The target is an archaeal DUF4258 domain-containing protein.

Target sequence: MRNIIFEIIDKTGRKIHLSKERWGKHIRLLHPEIIKPEEVAEVLKKPEIINESDRGENVRWYYKYDKRRKEYFKVSVKYLNGTGYVITAHYTRKIE

Starting nanobody, numbered sequentially along the chain: EVQLVESGGGLVQAGGSLRLSCVASGITVSKSILAWYRQPPGNERDWVATITKRGILYADSVKGRFTVSRDNAKNTLYLQMNSLEPEDTATYYCWDFNNRIWGQGTLVTVSS

Backbone model:
């Protein structure tokens, strides 16, 4: 059975999902400061910057500024067959 | 050092138009990631629009009514605001994402 934490429509009208596997085995392990999956969904719905890879990787980067941390919450999304899935999320000072 | 100075705010009737300017120094506007934010009276700052080398992203509430542009010769970012509504009343700020610098703000008041 597929376990999806959320499936949402992003700022640009595209469908994106976050799996329990990506959340638990990747984001929570490598970036434990990200506590709630709702924070990831919020950035996808209300990003302040969207950038794309130039190299045909079908990857978008979504950013939103976090005033308390003075960093950007970055969510990386890969698209496969017209549907996006969250690869990772973390805070960063640099916008790619 | 980096500075951003907003101007062009004022009182305008609902349905009207206004153009805001953000004059930059210490950075090159054409090479920067810049945004407009606004702070309605008694509320938090809200994102309005961002310009990058790849294009412009707008908040849903202003899409189709507001347009961001820049003049590279004057090193200035603009916000053209059309079809203004009373809920657009706010102090408008220019923001540099990489340097994390705010301007001082310019007040826009939209009367019905």
């Amino acid at each position: 059975m597929r376990n999806i934490i959320f499936e949402i429509i992003d700022k640009t009208g595209r469908k994106i999902h976050l799996s329990k596997e990506r959340w638990g085995k990747h984001i929570r392990l490598l970036h434990p400061e990200i506590i709630k999956p709702e924070e990831v969904a919020e950035v996808l719905k209300k990003p302040e910057i969207i950038n794309e890879s130039d190299r045909g990787e079908n990857v978008r980067w979504y950013y939103k500024y976090d005033k308390r941390r003075k960093e950007y919450f970055k969510v990386s999304v890969k698209y496969l067959n017209g549907t996006g899935y969250v690869i990772t999320a973390h805070y960063t000072r640099k916008i790619e | 050092e980096v500075q951003l100075v907003e101007s062009g705010g004022g009182l305008v009737q609902a349905g009207g138009s206004l153009r805001l300017s953000c004059v930059a120094s210490g950075i090159t506007v054409s090479k920067s990631i810049l945004a407009w934010y606004r702070q309605p009276p008694g509320n938090e700052r809200d994102w309005v629009a961002t310009i990058t080398k790849r294009g412009i992203l707008y908040a849903d509430s202003v899409k189709g009514r507001f347009t961001v542009s820049r003049d590279n010769a004057k090193n200035t970012l603009y916000l053209q605001m059309n079809s203004l509504e009373p809920e657009d009343t706010a102090t408008y700020y220019c923001w540099d994402f990489n340097n994390r610098i705010w301007g001082q703000g310019t007040l826009v008041t939209v009367s019905s």

Every structure and every effect on binding described here is computed, not measured.

## Step 1: Thr50→Ser

The substitution Thr50→Ser, in the binder's CDR2, makes predicted binding weaker. Threonine forms a hydrogen bond to the backbone of target Glu48, whereas the serine variant cannot be placed on the target with confidence. Serine keeps the hydroxyl and lacks only a methyl group, so the contacts offer no clear explanation. The starting design remains the baseline.

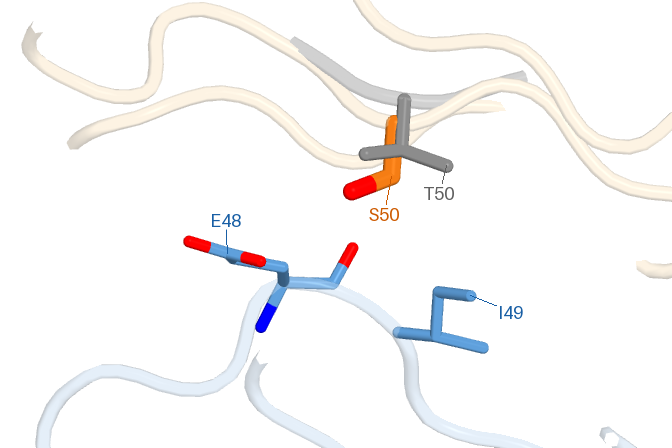
Thr50→Ser overlaid on the earlier pose, with the old side chain in gray, the new one in orange, and target Glu48 and Ile49 in blue. Each close-up shows one of several predicted models, with close polar atoms joined by dashes; some don't hold up in repeat predictions, and the text doesn't count them.

## Step 2: Asn98→Pro

With Asn98→Pro in CDR3, predicted binding is essentially unchanged. Asparagine only grazes target Tyr72 and Ile95, and proline makes no lasting contact. Little seems to be at stake here in this design, and the baseline keeps its asparagine.

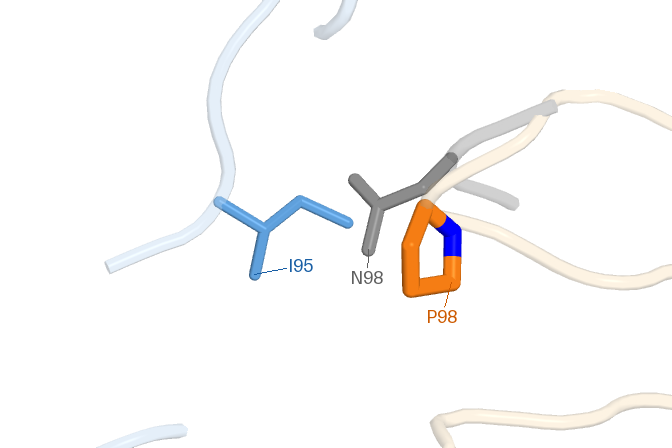
Asn98→Pro beside target Ile95.

## Step 3: Thr52→Asn and Gly55→Phe

Two CDR2 substitutions, Thr52→Asn and Gly55→Phe, together give stronger predicted binding. Where threonine merely brushes target Ile49 and Asn51, asparagine hydrogen-bonds to the backbone of target Ile50. Glycine has no stable contact, but the phenylalanine ring lies against target Ile50, Glu52 and Arg60. Even charged side chains have hydrocarbon stems on which a ring can rest.

The binder also gives something up: Tyr37 loses its hydrogen bond to target Glu48, Leu57 its contact with target Lys11, and Phe97 its backbone hydrogen bond to target Tyr72. The gains evidently outweigh these losses, although neither substitution can be credited alone. Both enter the baseline.

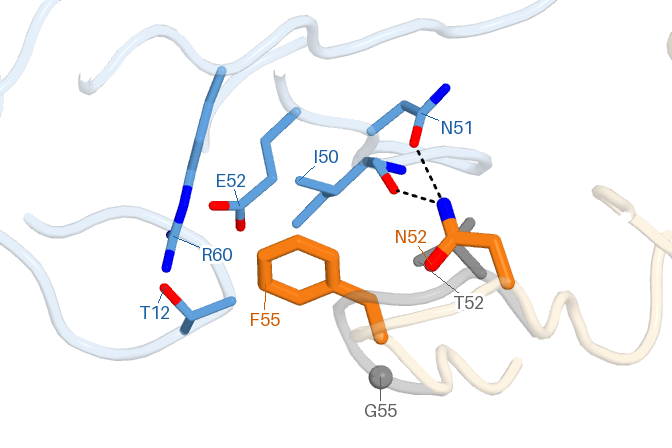
Thr52→Asn and Gly55→Phe near target Ile50, Asn51, Glu52 and Arg60, with the old binder overlaid on the new pose.

## Step 4: Asn52→His and Leu57→Tyr

Predicted binding is much weaker when CDR2 takes Asn52→His and Leu57→Tyr. In the baseline, binder Asn52 bonds to the backbone of target Ile50, and binder Leu57 covers the target from Pro47 to Ile50. The variant has no reliable pose. Both new side chains are larger rings that may crowd this stretch, but their effects cannot be separated. Neither is kept.

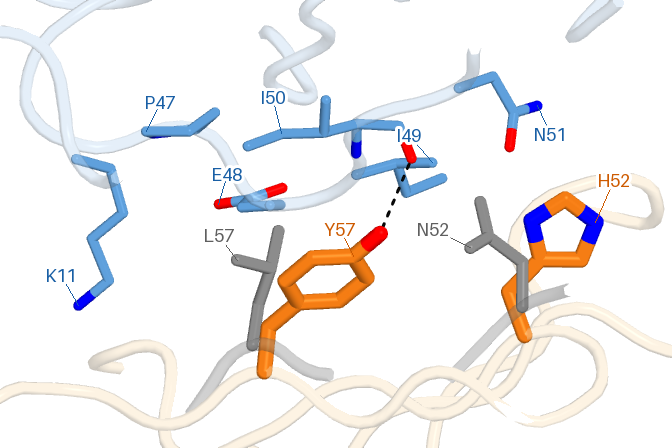
Asn52→His and Leu57→Tyr with target Lys11 and the stretch from Pro47 to Asn51.

## Step 5: Ile33→Met

In CDR1, Ile33→Met strengthens predicted binding. The baseline isoleucine touches target Ile49, while methionine touches both Ile49 and Ile95. A longer, unbranched, flexible side chain plausibly spans these two hydrophobic residues more easily. Elsewhere, binder Asp60 gains a salt bridge to target Lys46 and binder Phe97 loses contact with target Tyr72, so the effect may not be purely local. Met33 joins Asn52 and Phe55 in the baseline.

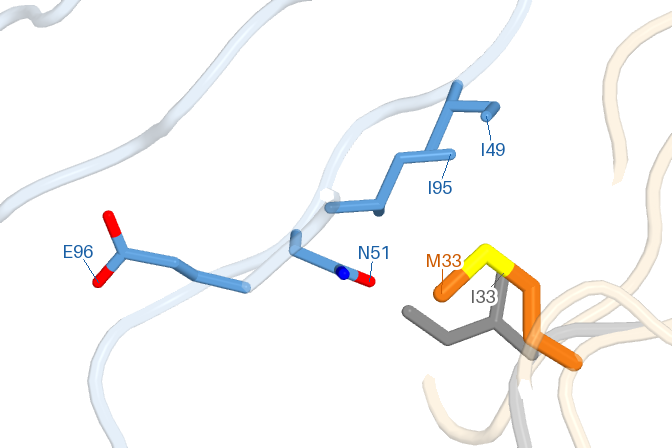
Ile33→Met among target Ile49, Asn51, Ile95 and Glu96.

## Step 6: Tyr58→Thr

Tyr58→Thr in CDR2 leaves predicted binding about where it was. Tyrosine makes only glancing contact with target Lys11, and threonine hydrogen-bonds to that lysine through its own backbone. Such a bond calls for no particular side chain, and here it brings no clear advantage. Tyr58 stays in the baseline.

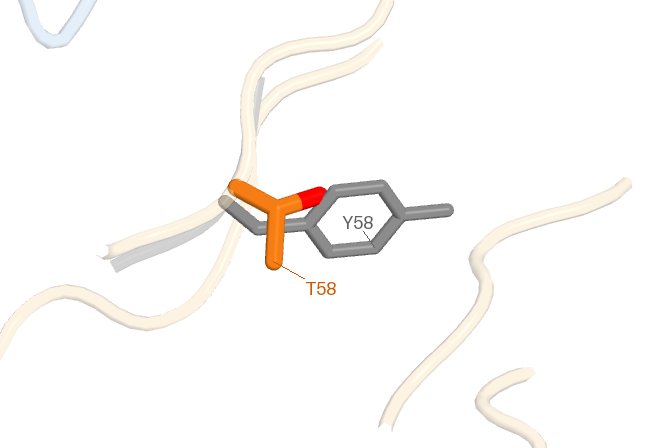
Tyr58→Thr, with no target residue near enough to be drawn.

## Step 7: Asn52→Ser

Shortening a CDR2 side chain by Asn52→Ser makes predicted binding much weaker. In the current baseline, asparagine forms hydrogen bonds to the backbone of target Ile50 and to target Asn51. With serine, the binder finds no convincing placement. The likely difference is the amide, which reaches farther than a hydroxyl and offers separate donor and acceptor groups. This single substitution shows that the baseline depends on Asn52, which is retained.

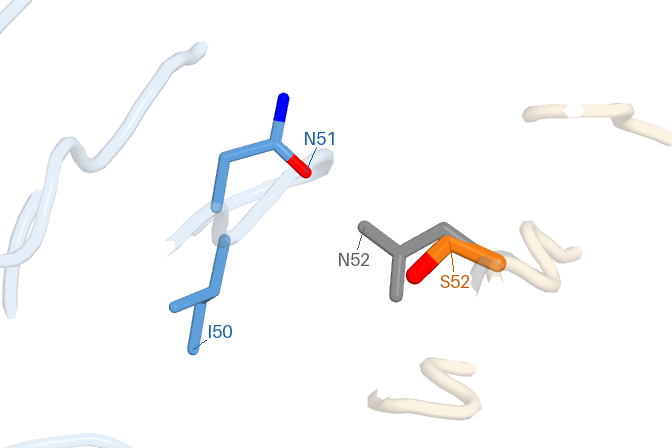
Asn52→Ser overlaid on the earlier pose, next to target Ile50 and Asn51.

## Step 8: Phe97→Ser

Far weaker predicted binding follows from Phe97→Ser in CDR3. The phenylalanine rests on target Ile49 and Ile95, the same pair that binder Met33 contacts, and without it the pose becomes uncertain. A small polar side chain presumably cannot cover this hydrophobic patch as the ring does. The baseline keeps Phe97.

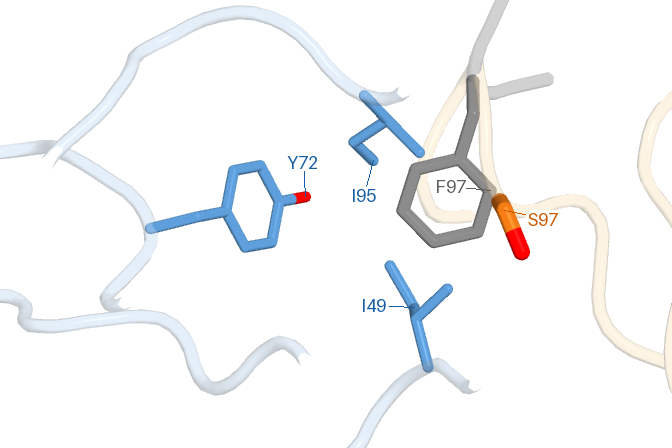
Phe97→Ser with target Ile49, Tyr72 and Ile95.

## Step 9: Phe55→Met and Leu57→Phe

Pairing Phe55→Met with Leu57→Phe in CDR2 sharply weakens predicted binding. Binder Phe55 lies against target Thr12, Ile50, Glu52 and Arg60, and binder Leu57 against target Pro47 through Ile50. The variant yields no dependable pose. Both positions remain hydrophobic, which suggests that shape matters at one or both: methionine lacks the flat face of a ring, and phenylalanine is bulkier than leucine. The pair is discarded.

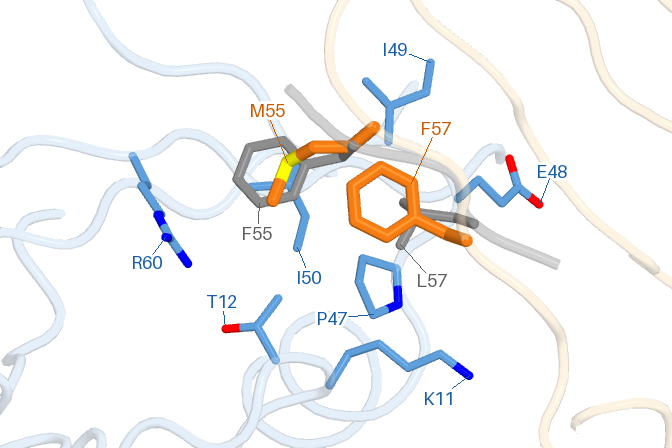
Phe55→Met and Leu57→Phe with target Lys11, Thr12, Pro47 to Ile50, and Arg60.

## Step 10: Arg54→Gln

After Arg54→Gln in CDR2, predicted binding is weaker. Arginine forms a salt bridge with target Glu52. Glutamine still meets that residue, resting against it and bonding to its backbone, and binder Phe97 regains contact with target Tyr72. These neutral contacts apparently do not make up for the lost charge pair, and Arg54 stays in the baseline.

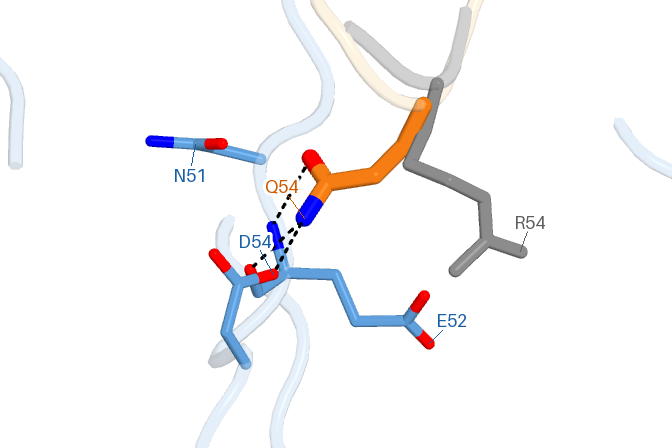
Arg54→Gln facing target Asn51, Glu52 and Asp54.

## Step 11: Leu57→Gly and Arg100→Lys

Leu57→Gly in CDR2 and Arg100→Lys in CDR3 leave predicted binding much weaker, with no trustworthy pose. Glycine removes the whole side chain that covers target Pro47 through Ile50, and it makes the backbone more flexible. Lysine keeps the positive charge but may not reproduce arginine's hydrogen bond to the backbone of target Arg93. Either loss could be responsible, and the baseline is unchanged.

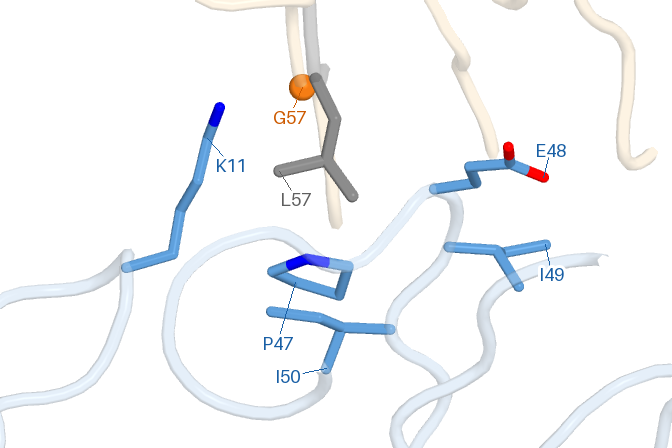
Leu57→Gly with target Lys11 and Pro47 to Ile50.

## Step 12: Thr50→Ser

Made on the current baseline, Thr50→Ser in CDR2 gives stronger predicted binding. Serine preserves the hydrogen bond to the backbone of target Glu48 and adds contact with target Ile49. The binder's framework also engages that glutamate: Tyr37 touches it and hydrogen-bonds to it, and Trp47 bonds to its backbone. In exchange, binder Asn52 loses its bond to target Asn51, and binder Leu57 leaves target Pro47 and Glu48.

The same substitution weakens predicted binding in step 1, where the binder lacks Met33, Asn52 and Phe55. Its value therefore depends on the surrounding sequence. Perhaps, with those residues present, removing the methyl group lets the binder settle closer around target Glu48. Ser50 is carried forward.

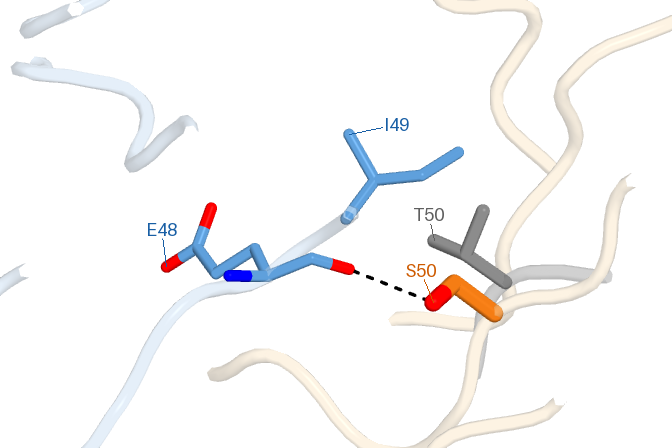
Thr50→Ser beside target Glu48 and Ile49.

## Step 13: Ser50→Ala and Phe55→Lys

Predicted binding becomes far weaker with Ser50→Ala and Phe55→Lys, both in CDR2, and the binder's placement is unresolved. Alanine has no hydroxyl to offer the backbone of target Glu48. Lysine replaces a ring that lies on target Ile50, Asn51, Glu52 and Arg60, and it may bring a positive charge close to that arginine. Both are plausible costs, and neither substitution is adopted.

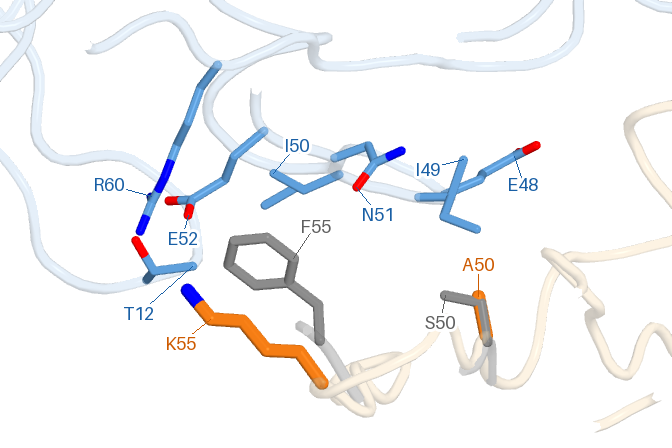
Ser50→Ala and Phe55→Lys overlaid on the earlier pose, with target Thr12, Glu48 to Glu52, and Arg60.

## Step 14: Ser50→Val and Arg100→Tyr

Combining Ser50→Val in CDR2 with Arg100→Tyr in CDR3 greatly weakens predicted binding. Valine puts a branched, nonpolar group where serine bonds to the backbone of target Glu48. Binder Arg100, despite lying near the like charge of target Arg93, rests against that residue and target Tyr72, and bonds to the backbone of target Lys70. Tyrosine may be unable to match this reach, but the variant has no credible pose and the two effects cannot be told apart. The baseline stands.

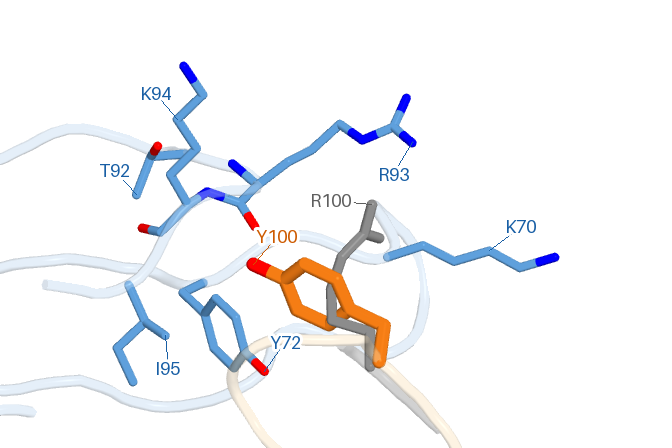
Arg100→Tyr overlaid on the earlier pose, near target Lys70, Tyr72 and Arg93.

## Step 15: Leu57→His

On its own, Leu57→His in CDR2 makes predicted binding much weaker. Leucine contacts target Ile49 and Ile50. Histidine keeps only the first of these, while adding a hydrogen bond to the backbone of target Glu48. Binder Ser50 also loses contact with target Ile49, and binder Asn98 loses its bond to the backbone of target Ile95. A new polar bond seems a poor trade for a close aliphatic fit against the isoleucines, in keeping with the other variants that replace this leucine. The baseline retains Leu57.

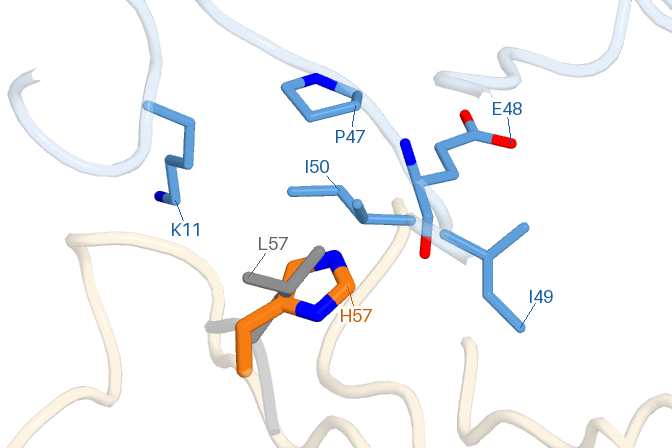
Leu57→His against target Lys11 and Pro47 to Ile50.

## Step 16: Trp95→Tyr

Predicted binding is weaker with Trp95→Tyr in CDR3. Tryptophan hydrogen-bonds to target Tyr72, whereas the smaller tyrosine has no persistent contact. The interface also rearranges: binder Tyr37 loses its contacts with target Glu48, and binder Trp47 its bond to that residue's backbone. Binder Arg54 approaches the like charge of target Arg60, while binder Leu57 picks up target Lys11 and Pro47. The indole may thus help to orient the whole binder, and it is kept.

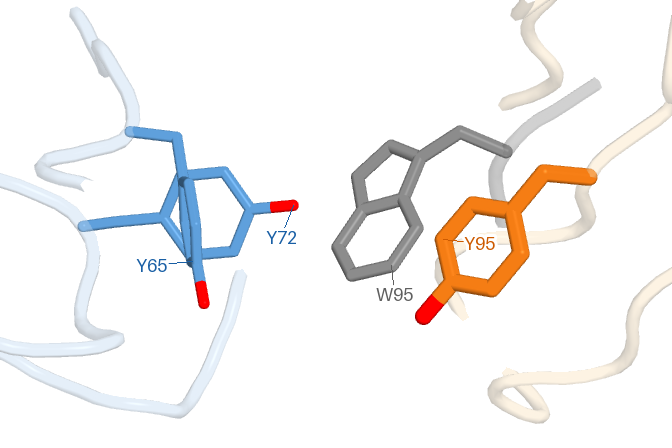
Trp95→Tyr near target Tyr65 and Tyr72.

## Step 17: Met33→Leu and Tyr58→Glu

Met33→Leu in CDR1, together with Tyr58→Glu in CDR2, gives much weaker predicted binding. Leucine touches target Ile49 but, unlike methionine, misses target Ile95. Glutamate only skims target Lys11, without the backbone hydrogen bond that tyrosine makes in this baseline. As in step 16, binder Tyr37 and Trp47 lose their bonds to target Glu48, and binder Arg54 nears target Arg60. Binder Asn52 regains its bond to target Asn51 and binder Leu57 its contact with target Pro47, apparently without compensating. The loss cannot be assigned to either substitution alone, and neither is kept.

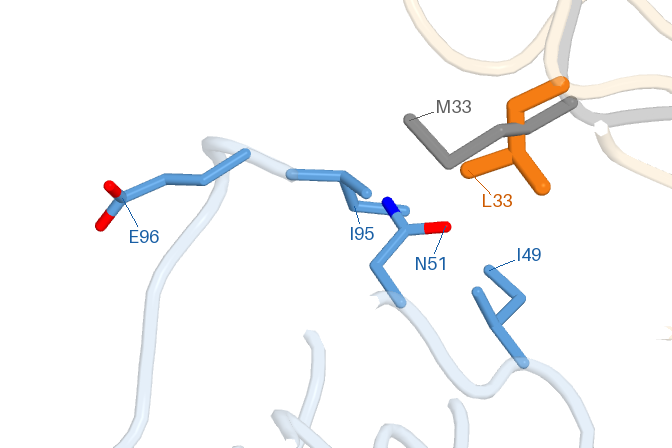
Met33→Leu among target Ile49, Asn51, Ile95 and Glu96.

## What the target favors

The best design is the baseline from step 12, which carries Ile33→Met, Thr50→Ser, Thr52→Asn and Gly55→Phe. Its predicted binding is much stronger than that of the starting nanobody, and its interface is modelled with confidence.

Final sequence: EVQLVESGGGLVQAGGSLRLSCVASGITVSKSMLAWYRQPPGNERDWVASINKRFILYADSVKGRFTVSRDNAKNTLYLQMNSLEPEDTATYYCWDFNNRIWGQGTLVTVSS

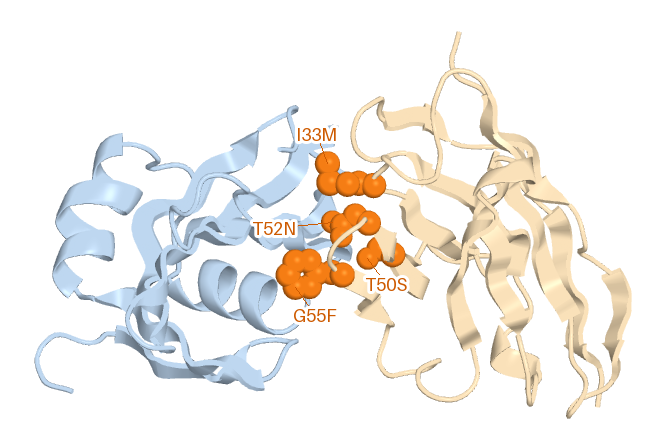
The final complex, with the target in pale blue, the binder in pale orange, and the side chains that differ from the start as orange spheres.

The predictions favor a binder that covers the target strand from Glu48 to Glu52, along with nearby target Tyr72 and Ile95. On the binder, a long, flexible Met33 and an aromatic Phe97 share target Ile49 and Ile95. An aliphatic Leu57 fits target Ile49 and Ile50, and the ring of Phe55 extends the cover toward target Arg60.

Polar groups complete the modelled fit. The binder's small Ser50 and the amide-bearing Asn52 bond to the strand's backbone, with serine preferred to threonine only once the other three substitutions are present. Binder Arg54 supplies a positive charge for target Glu52 and Asp54, and binder Trp95 bonds to target Tyr72. Framework Tyr37 and Trp47 hold target Glu48, although neither is varied. Binder Arg100 also makes contacts, but is never varied alone.

The predictions disfavor shrinking binder Asn52 or Phe97 to serine, neutralizing Arg54, and exchanging Trp95 for tyrosine. Every variant with a ring or glycine at binder position 57 has much weaker predicted binding, as do both lacking a hydroxyl at position 50, although only His57 among these is tested alone. Thr58 and Pro98 are tolerated in the binders where they are tried, but bring no predicted gain.